Student: Which surface of Vibrio vulnificus SdhE, the FAD assembly factor, does this nanobody cover?

The target: MYTTEEKARIRWACRRGMLELDVVVMPFFEECFDKLSEQEQRDFVSLLECDDPDLFTWVMGHGRSENLGHASMVDKIVAHNLSKVR

The starting binder: QVQLVESGGGLVQAGGSLRLSCAASRYTFGTYFLAWFRRAPGKEREFVAAITYSGGITYYADSVKGRFTISRDHAKNTVSLQMNSLRPEDTAVYYCAILGLVRGYSGFEIRAYWGQGTRVTVSA

A model of the two together, with the target as the first chain:
Amino acid sequence: MYTTEEKARIRWACRRGMLELDVVVMPFFEECFDKLSEQEQRDFVSLLECDDPDLFTWVMGHGRSENLGHASMVDKIVAHNLSKVR
Amino acid sequence: QVQLVESGGGLVQAGGSLRLSCAASRYTFGTYFLAWFRRAPGKEREFVAAITYSGGITYYADSVKGRFTISRDHAKNTVSLQMNSLRPEDTAVYYCAILGLVRGYSGFEIRAYWGQGTRVTVSA
Repeated sequence: MYTTEEKARIRWACRRGMLELDVVVMPFFEECFDKLSEQEQRDFVSLLECDDPDLFTWVMGHGRSENLGHASMVDKIVAHNLSKVR
Repeated sequence: QVQLVESGGGLVQAGGSLRLSCAASRYTFGTYFLAWFRRAPGKEREFVAAITYSGGITYYADSVKGRFTISRDHAKNTVSLQMNSLRPEDTAVYYCAILGLVRGYSGFEIRAYWGQGTRVTVSA
């Protein structure tokens, strides 16, 4: 489990250098992170350590990570954002 | 201006199958997903299935996994939804959508371009 201070740092990390990522990553953190299992939370934090070009490629569906935890987490992020479309 | 036209709706018995099709007049720059949503009477529109525009990766709502298959024909600018093992709960107006990333005030946002819908009724 992450402390309030640790989650504040994670929230900061969700702000990326690529604007396209802001639309999917930050809302997922705000709306879903606390509901994830401990392993899923670690996978999300690890995913944020990846470079923005890789994150963009995966989120846009142009490729998949060889890291299964990262690939699964990207799928959760994308599915969450699809569920919010009105 | 993008125009989407759905077809293939109708009345079918529970356990039956239908194939929905959607023709787009064109795809816009920044197209992210081609998707199907549905709206049952008195409910909000809900996600059914999506396929990424470029990579062919598919996503499904839990309620339809294993029964529905989204596909696209890039040459014809069409997206299809094969619906098998239909249940009365699948009764809804089904909407084709193009989901794009567009620039908004606080960054990019996902914007949907909707068709007019095609009605599917599944009788018990």

Tutor: A largely hydrophobic patch of helices and loops. Numbering each chain sequentially, with no antibody scheme, it takes in target L19 and E20, the stretch from V59 to R64, a helix bearing D75, V78 and L82, and the tail, V85 and R86. The structures and binding effects we discuss, however plausible, are computed rather than measured.

Student: Is S54F, in the binder's CDR2, a gain or a loss for binding?

Tutor: Seemingly neither; the prediction is a wash. Serine hydrogen-bonds to target H62, while phenylalanine rests against it, apparently an even trade. The starting design remains our template, the best so far, on which each variant is built.

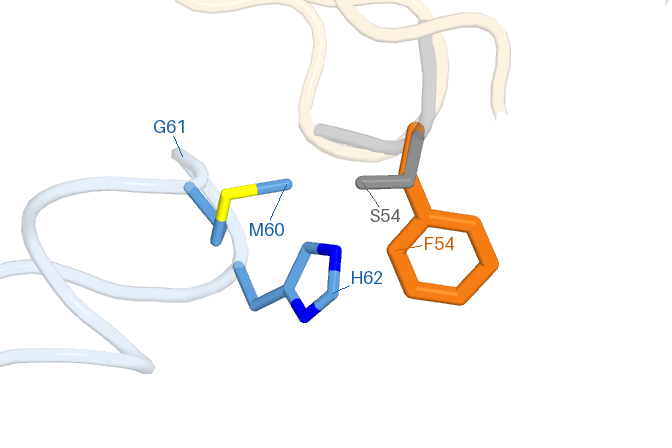
S54F beside target M60, G61 and H62, with the old side chain gray, the new one orange and target residues blue. In every panel, a dashed line is a polar contact in that particular model; only those that persist from model to model count as bonds in the text.

Student: Does I110F, in CDR3, hurt binding?

Tutor: No, predicted binding is essentially unchanged. Isoleucine touches target V85, whereas the ring meets V24 instead, and binder Y32 loses its hydrogen bond to the target's V59 backbone. The template keeps I110.

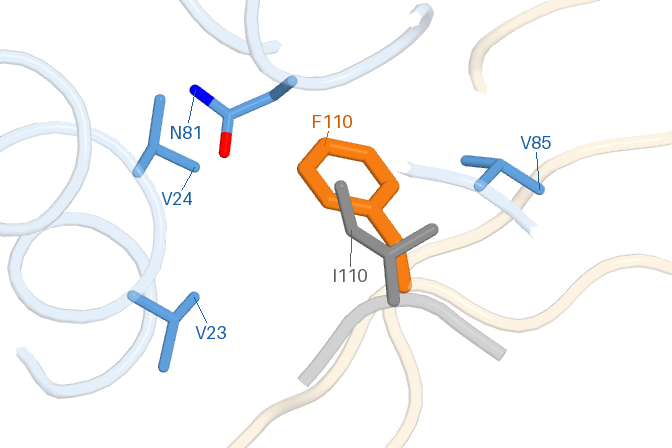
I110F with target V23, V24, N81 and V85.

Student: True or false: Y59W/L99N/F108H strengthens binding.

Tutor: False; modelled binding gets weaker. In the template, Y59 of CDR2 hydrogen-bonds to target D75 and lies against V78 and L82. In CDR3, L99 covers target V85, and F108 covers target L19 and E20. The variant cannot be placed reliably, so its contacts are unknown. Making hydrophobic contacts more polar may cost something, but no single mutation can be blamed.

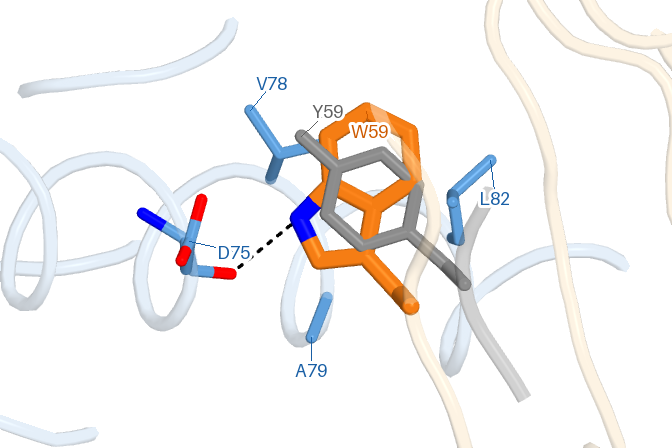
Y59W, from the triple variant, with target D75, V78, A79 and L82.

Student: Does L99W weaken binding?

Tutor: Yes, it is predicted to. Leucine sits against target V85, and with tryptophan there is again no trustworthy bound arrangement. Perhaps the double ring is too bulky there. L99 stays.

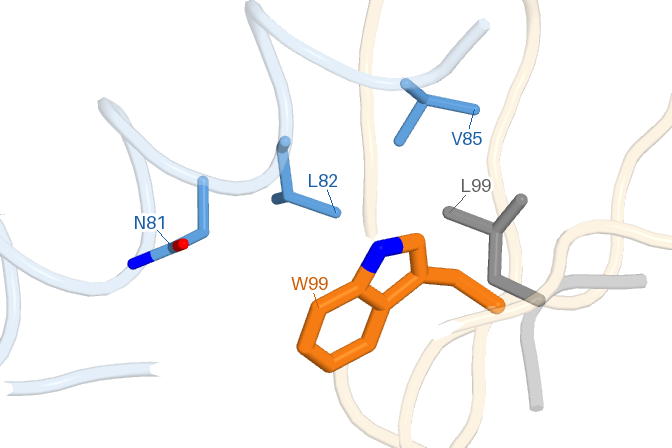
L99W with target N81, L82 and V85.

Student: What's the verdict on Y59W alone?

Tutor: Indifferent: no real change is expected. Tryptophan still hydrogen-bonds to target D75 and touches V78, but leaves L82. Binder W114 gains a hydrogen bond to the target's R86 backbone, while binder E44 loses its salt bridge to R86, A50 its contact with L82, and S54 its bond to H62. The template keeps tyrosine.

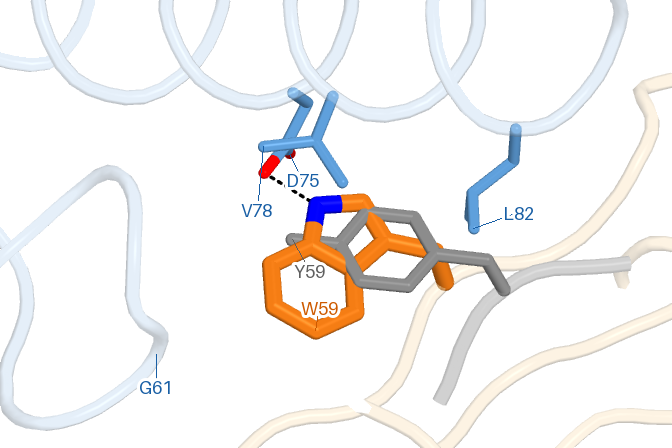
Y59W with target G61, D75, V78 and L82.

Student: In your view, is L101F, in CDR3, a gain or a loss?

Tutor: A large predicted gain. Leucine touches target E20 and M60; phenylalanine keeps both and also reaches V23 and V24. The flat ring probably fills a hydrophobic hollow that leucine only partly occupies. This variant becomes the template.

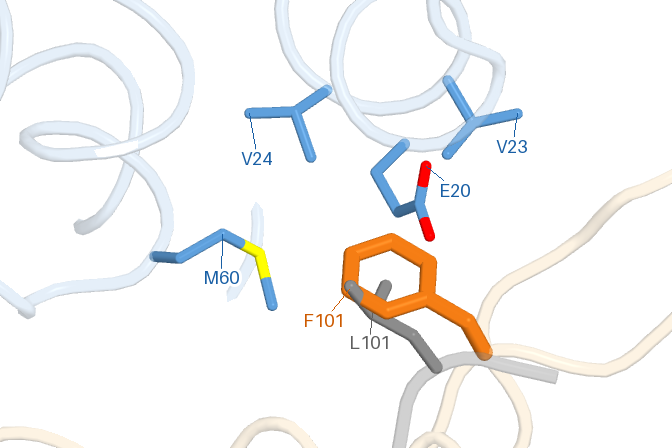
L101F with target E20, V23, V24 and M60.

Student: Does F101W hurt binding?

Tutor: Yes, it hurts modelled binding badly. Tryptophan retains target V23, V24 and M60 but loses E20, and binder S54 slips off target H62. I infer that the hollow suits a single ring better than a double one. F101 stays.

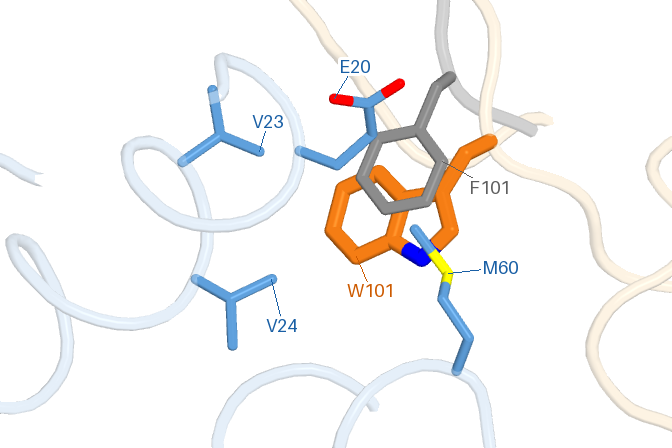
F101W with target E20, V23, V24 and M60.

Student: True or false: Y32T, in CDR1, strengthens binding.

Tutor: False; computed binding is far weaker. Tyrosine lies against target V59 and M60 and hydrogen-bonds to the V59 backbone. Threonine only grazes M60, and binder S54 again loses target H62. Threonine has a hydroxyl too, but presumably lacks the reach.

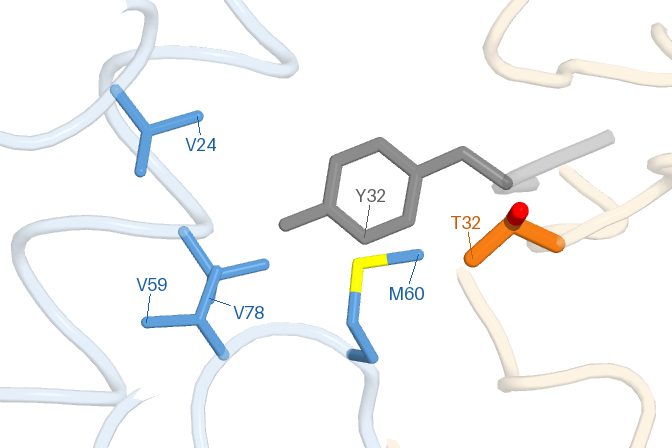
Y32T with target V24, V59, M60 and V78.

Student: Does F33Y, next door, weaken binding?

Tutor: Yes, greatly, in the prediction. Both rings contact target V78 and L82. The added hydroxyl bonds to the target's V59 backbone, while binder Y32 loses its own bond there. The tyrosines may be competing for one partner, so a new hydrogen bond need not be a net benefit.

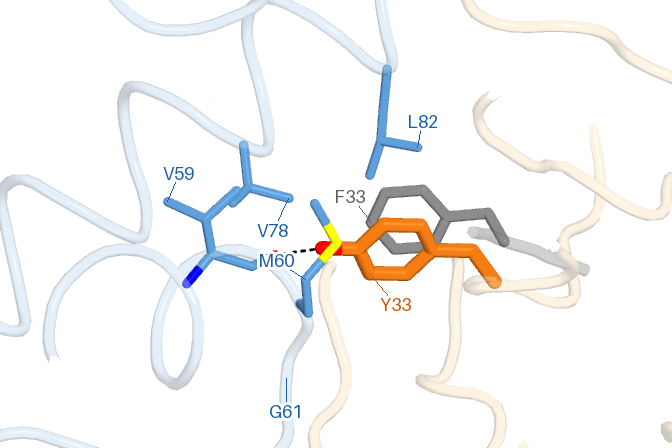
F33Y with target V59, M60, G61, V78 and L82.

Student: What's the binding verdict on G55L, in CDR2?

Tutor: Unfavorable: much weaker predicted binding. Glycine just brushes target G61 and H62, whereas leucine presses against them and G63. Those added contacts don't explain the loss. Possibly the loop needs a backbone shape that glycine adopts more easily.

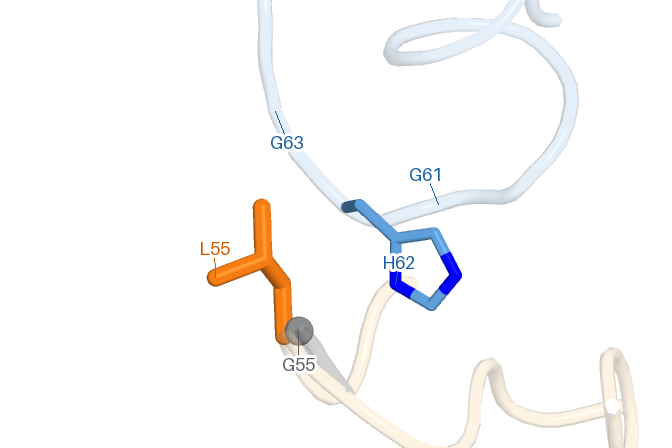
G55L with target G61, H62 and G63, the old binder laid onto the new pose.

Student: Would you call Y32W a gain or a loss?

Tutor: A gain, as modelled. Tryptophan preserves tyrosine's contacts with target V59 and M60, including the backbone hydrogen bond, and extends to V24, V78 and N81. A broad ring that can still donate a hydrogen bond seems to suit this spot. W32 joins F101 in the template.

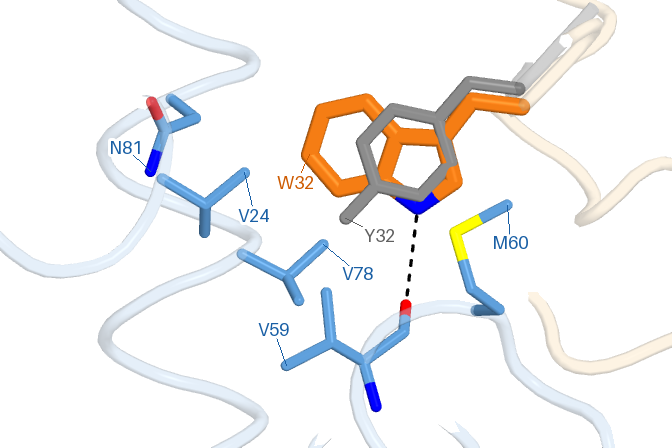
Y32W with target V24, V59, M60, V78 and N81.

Student: Does S54T hurt binding?

Tutor: No, expected binding is about the same. In this template, serine hydrogen-bonds to target H62 and the M60 backbone. Threonine keeps the H62 bond and exchanges the other for packing against H62. Serine stays.

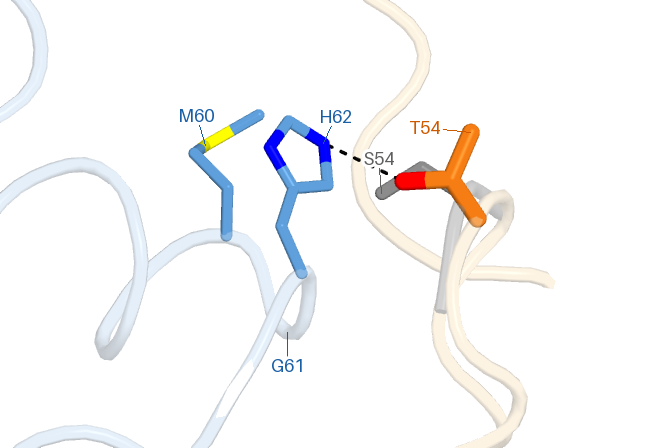
S54T with target M60, G61 and H62.

Student: True or false: S54I strengthens binding.

Tutor: False; predicted binding is essentially unchanged. Isoleucine gives up serine's hydrogen bonds and leans on target H62. Binder T52 gains a bond to the target's G61 backbone, while binder W32 loses its packing against V59. The changes may cancel, and the template stands.

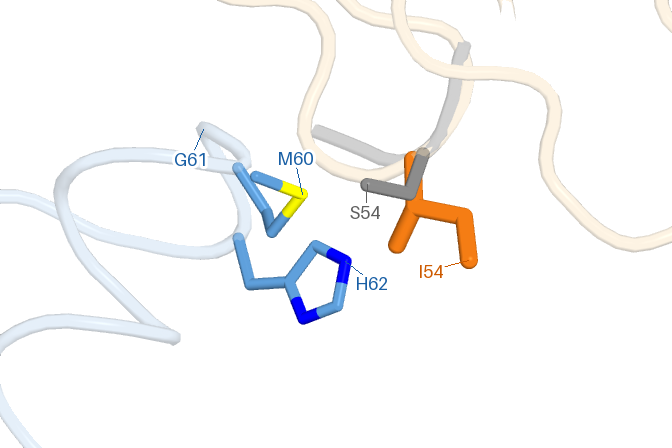
S54I with target M60, G61 and H62.

Student: Does R111Y, in CDR3, weaken binding?

Tutor: Yes, by the prediction, although neither residue holds a lasting contact with the target. Elsewhere, binder W32 loses target N81, binder I57 loses target R64, and binder F101 loses target V23. That suggests an indirect effect, perhaps through loop shape. R111 stays.

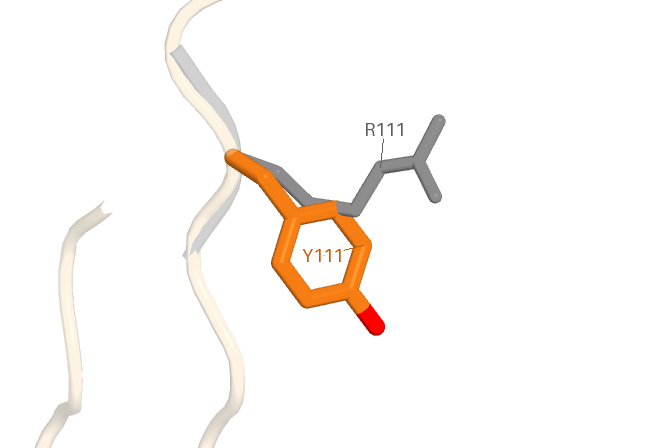
R111Y, with no target residue near enough to draw.

Student: What's the verdict on G55N/F101L/F108S?

Tutor: Unfavorable: far weaker computed binding. Asparagine goes beyond glycine's faint touch, contacting target G61 and H62 and bonding to the G61 backbone. However, binder position 101 loses target V24, and position 108 loses target E20 while keeping L19 and V23. Undoing the helpful L101F is a plausible cause, but the mutations' shares cannot be separated. None is kept.

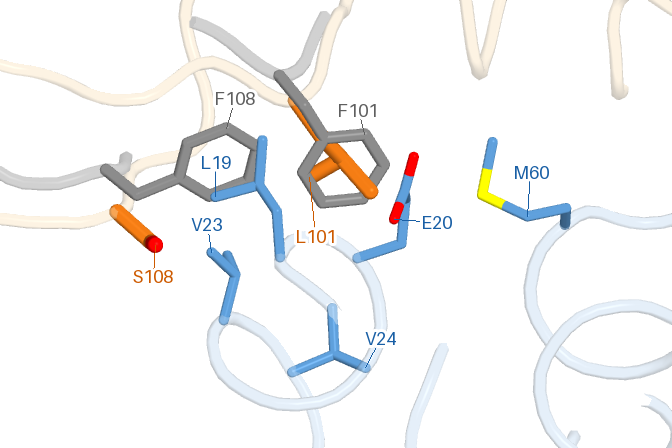
F101L/F108S with target L19, E20, V23, V24 and M60.

Student: Is Y53F, in CDR2, a gain or a loss?

Tutor: Neither, as modelled. Neither ring steadily engages the target, so the hydroxyl probably matters little. Binder T52 picks up a contact with target M60, but the template is unchanged.

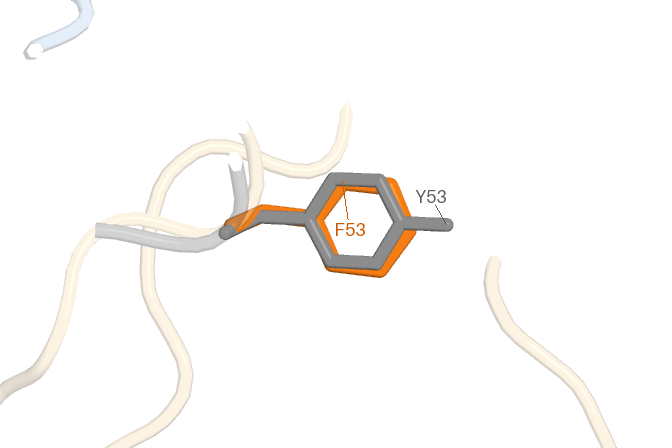
Y53F, with no target residue close enough to show.

Student: Does T28P/S54I/G100A hurt binding?

Tutor: No, it is predicted to help, and all three enter the template. I54 again replaces serine's hydrogen bonds with packing against target H62. Binder T52 bonds to the target's G61 backbone, binder I57 reaches target G63, and binder W32 loses its packing against V59. Positions 28 in CDR1 and 100 in CDR3 have no stable target contact before or after.

Since S54I alone is neutral, the gain seems to need at least one of its companions. Proline and alanine restrict backbone motion more than the residues they replace and might steady the loops, but neither can be credited individually.

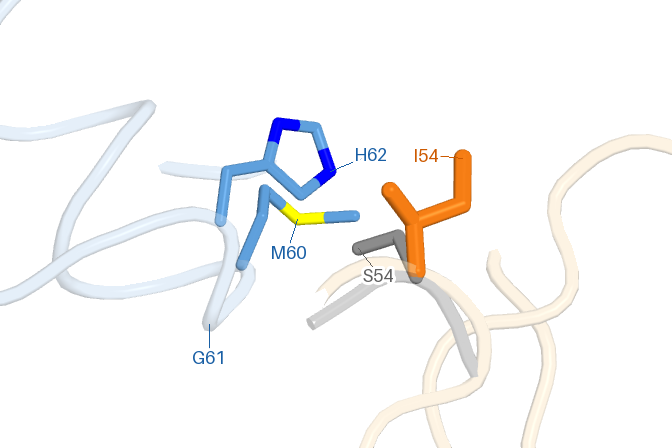
S54I, from the triple variant, with target M60, G61 and H62.

Student: Which design is best overall?

Tutor: The one carrying T28P/Y32W/S54I/G100A/L101F. It is predicted to bind far better than the starting design, with a confidently modelled interface.

Its sequence: QVQLVESGGGLVQAGGSLRLSCAASRYPFGTWFLAWFRRAPGKEREFVAAITYIGGITYYADSVKGRFTISRDHAKNTVSLQMNSLRPEDTAVYYCAILAFVRGYSGFEIRAYWGQGTRVTVSA

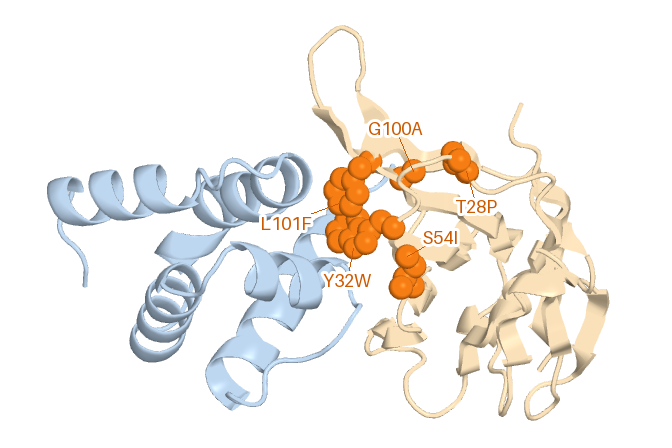
The whole final complex, target pale blue and binder pale orange, with side chains that differ from the start as orange spheres.

Student: So what does this target want from a binder?

Tutor: The predictions favor well-fitted aromatics around target V23, V24 and M60: phenylalanine at binder 101, and tryptophan at 32, bonded to the target's V59 backbone. They favor keeping binder F33 against target V78 and L82, and L99 against target V85. A hydrogen-bonding aromatic at binder 59 serves target D75, while binder F108 covers target L19, E20 and V23, and framework F37, R45 and W114 hold the target's tail. Binder 54 accepts polar or hydrophobic side chains beside target H62, and P28, I54 and A100 are favored as a set.

On the binder, the predictions argue against tryptophan at 99 or 101, threonine at 32, an added hydroxyl at 33, leucine in place of G55, and tyrosine in place of R111. They reward a side chain that fits its site, which extra bulk or extra contacts do not guarantee.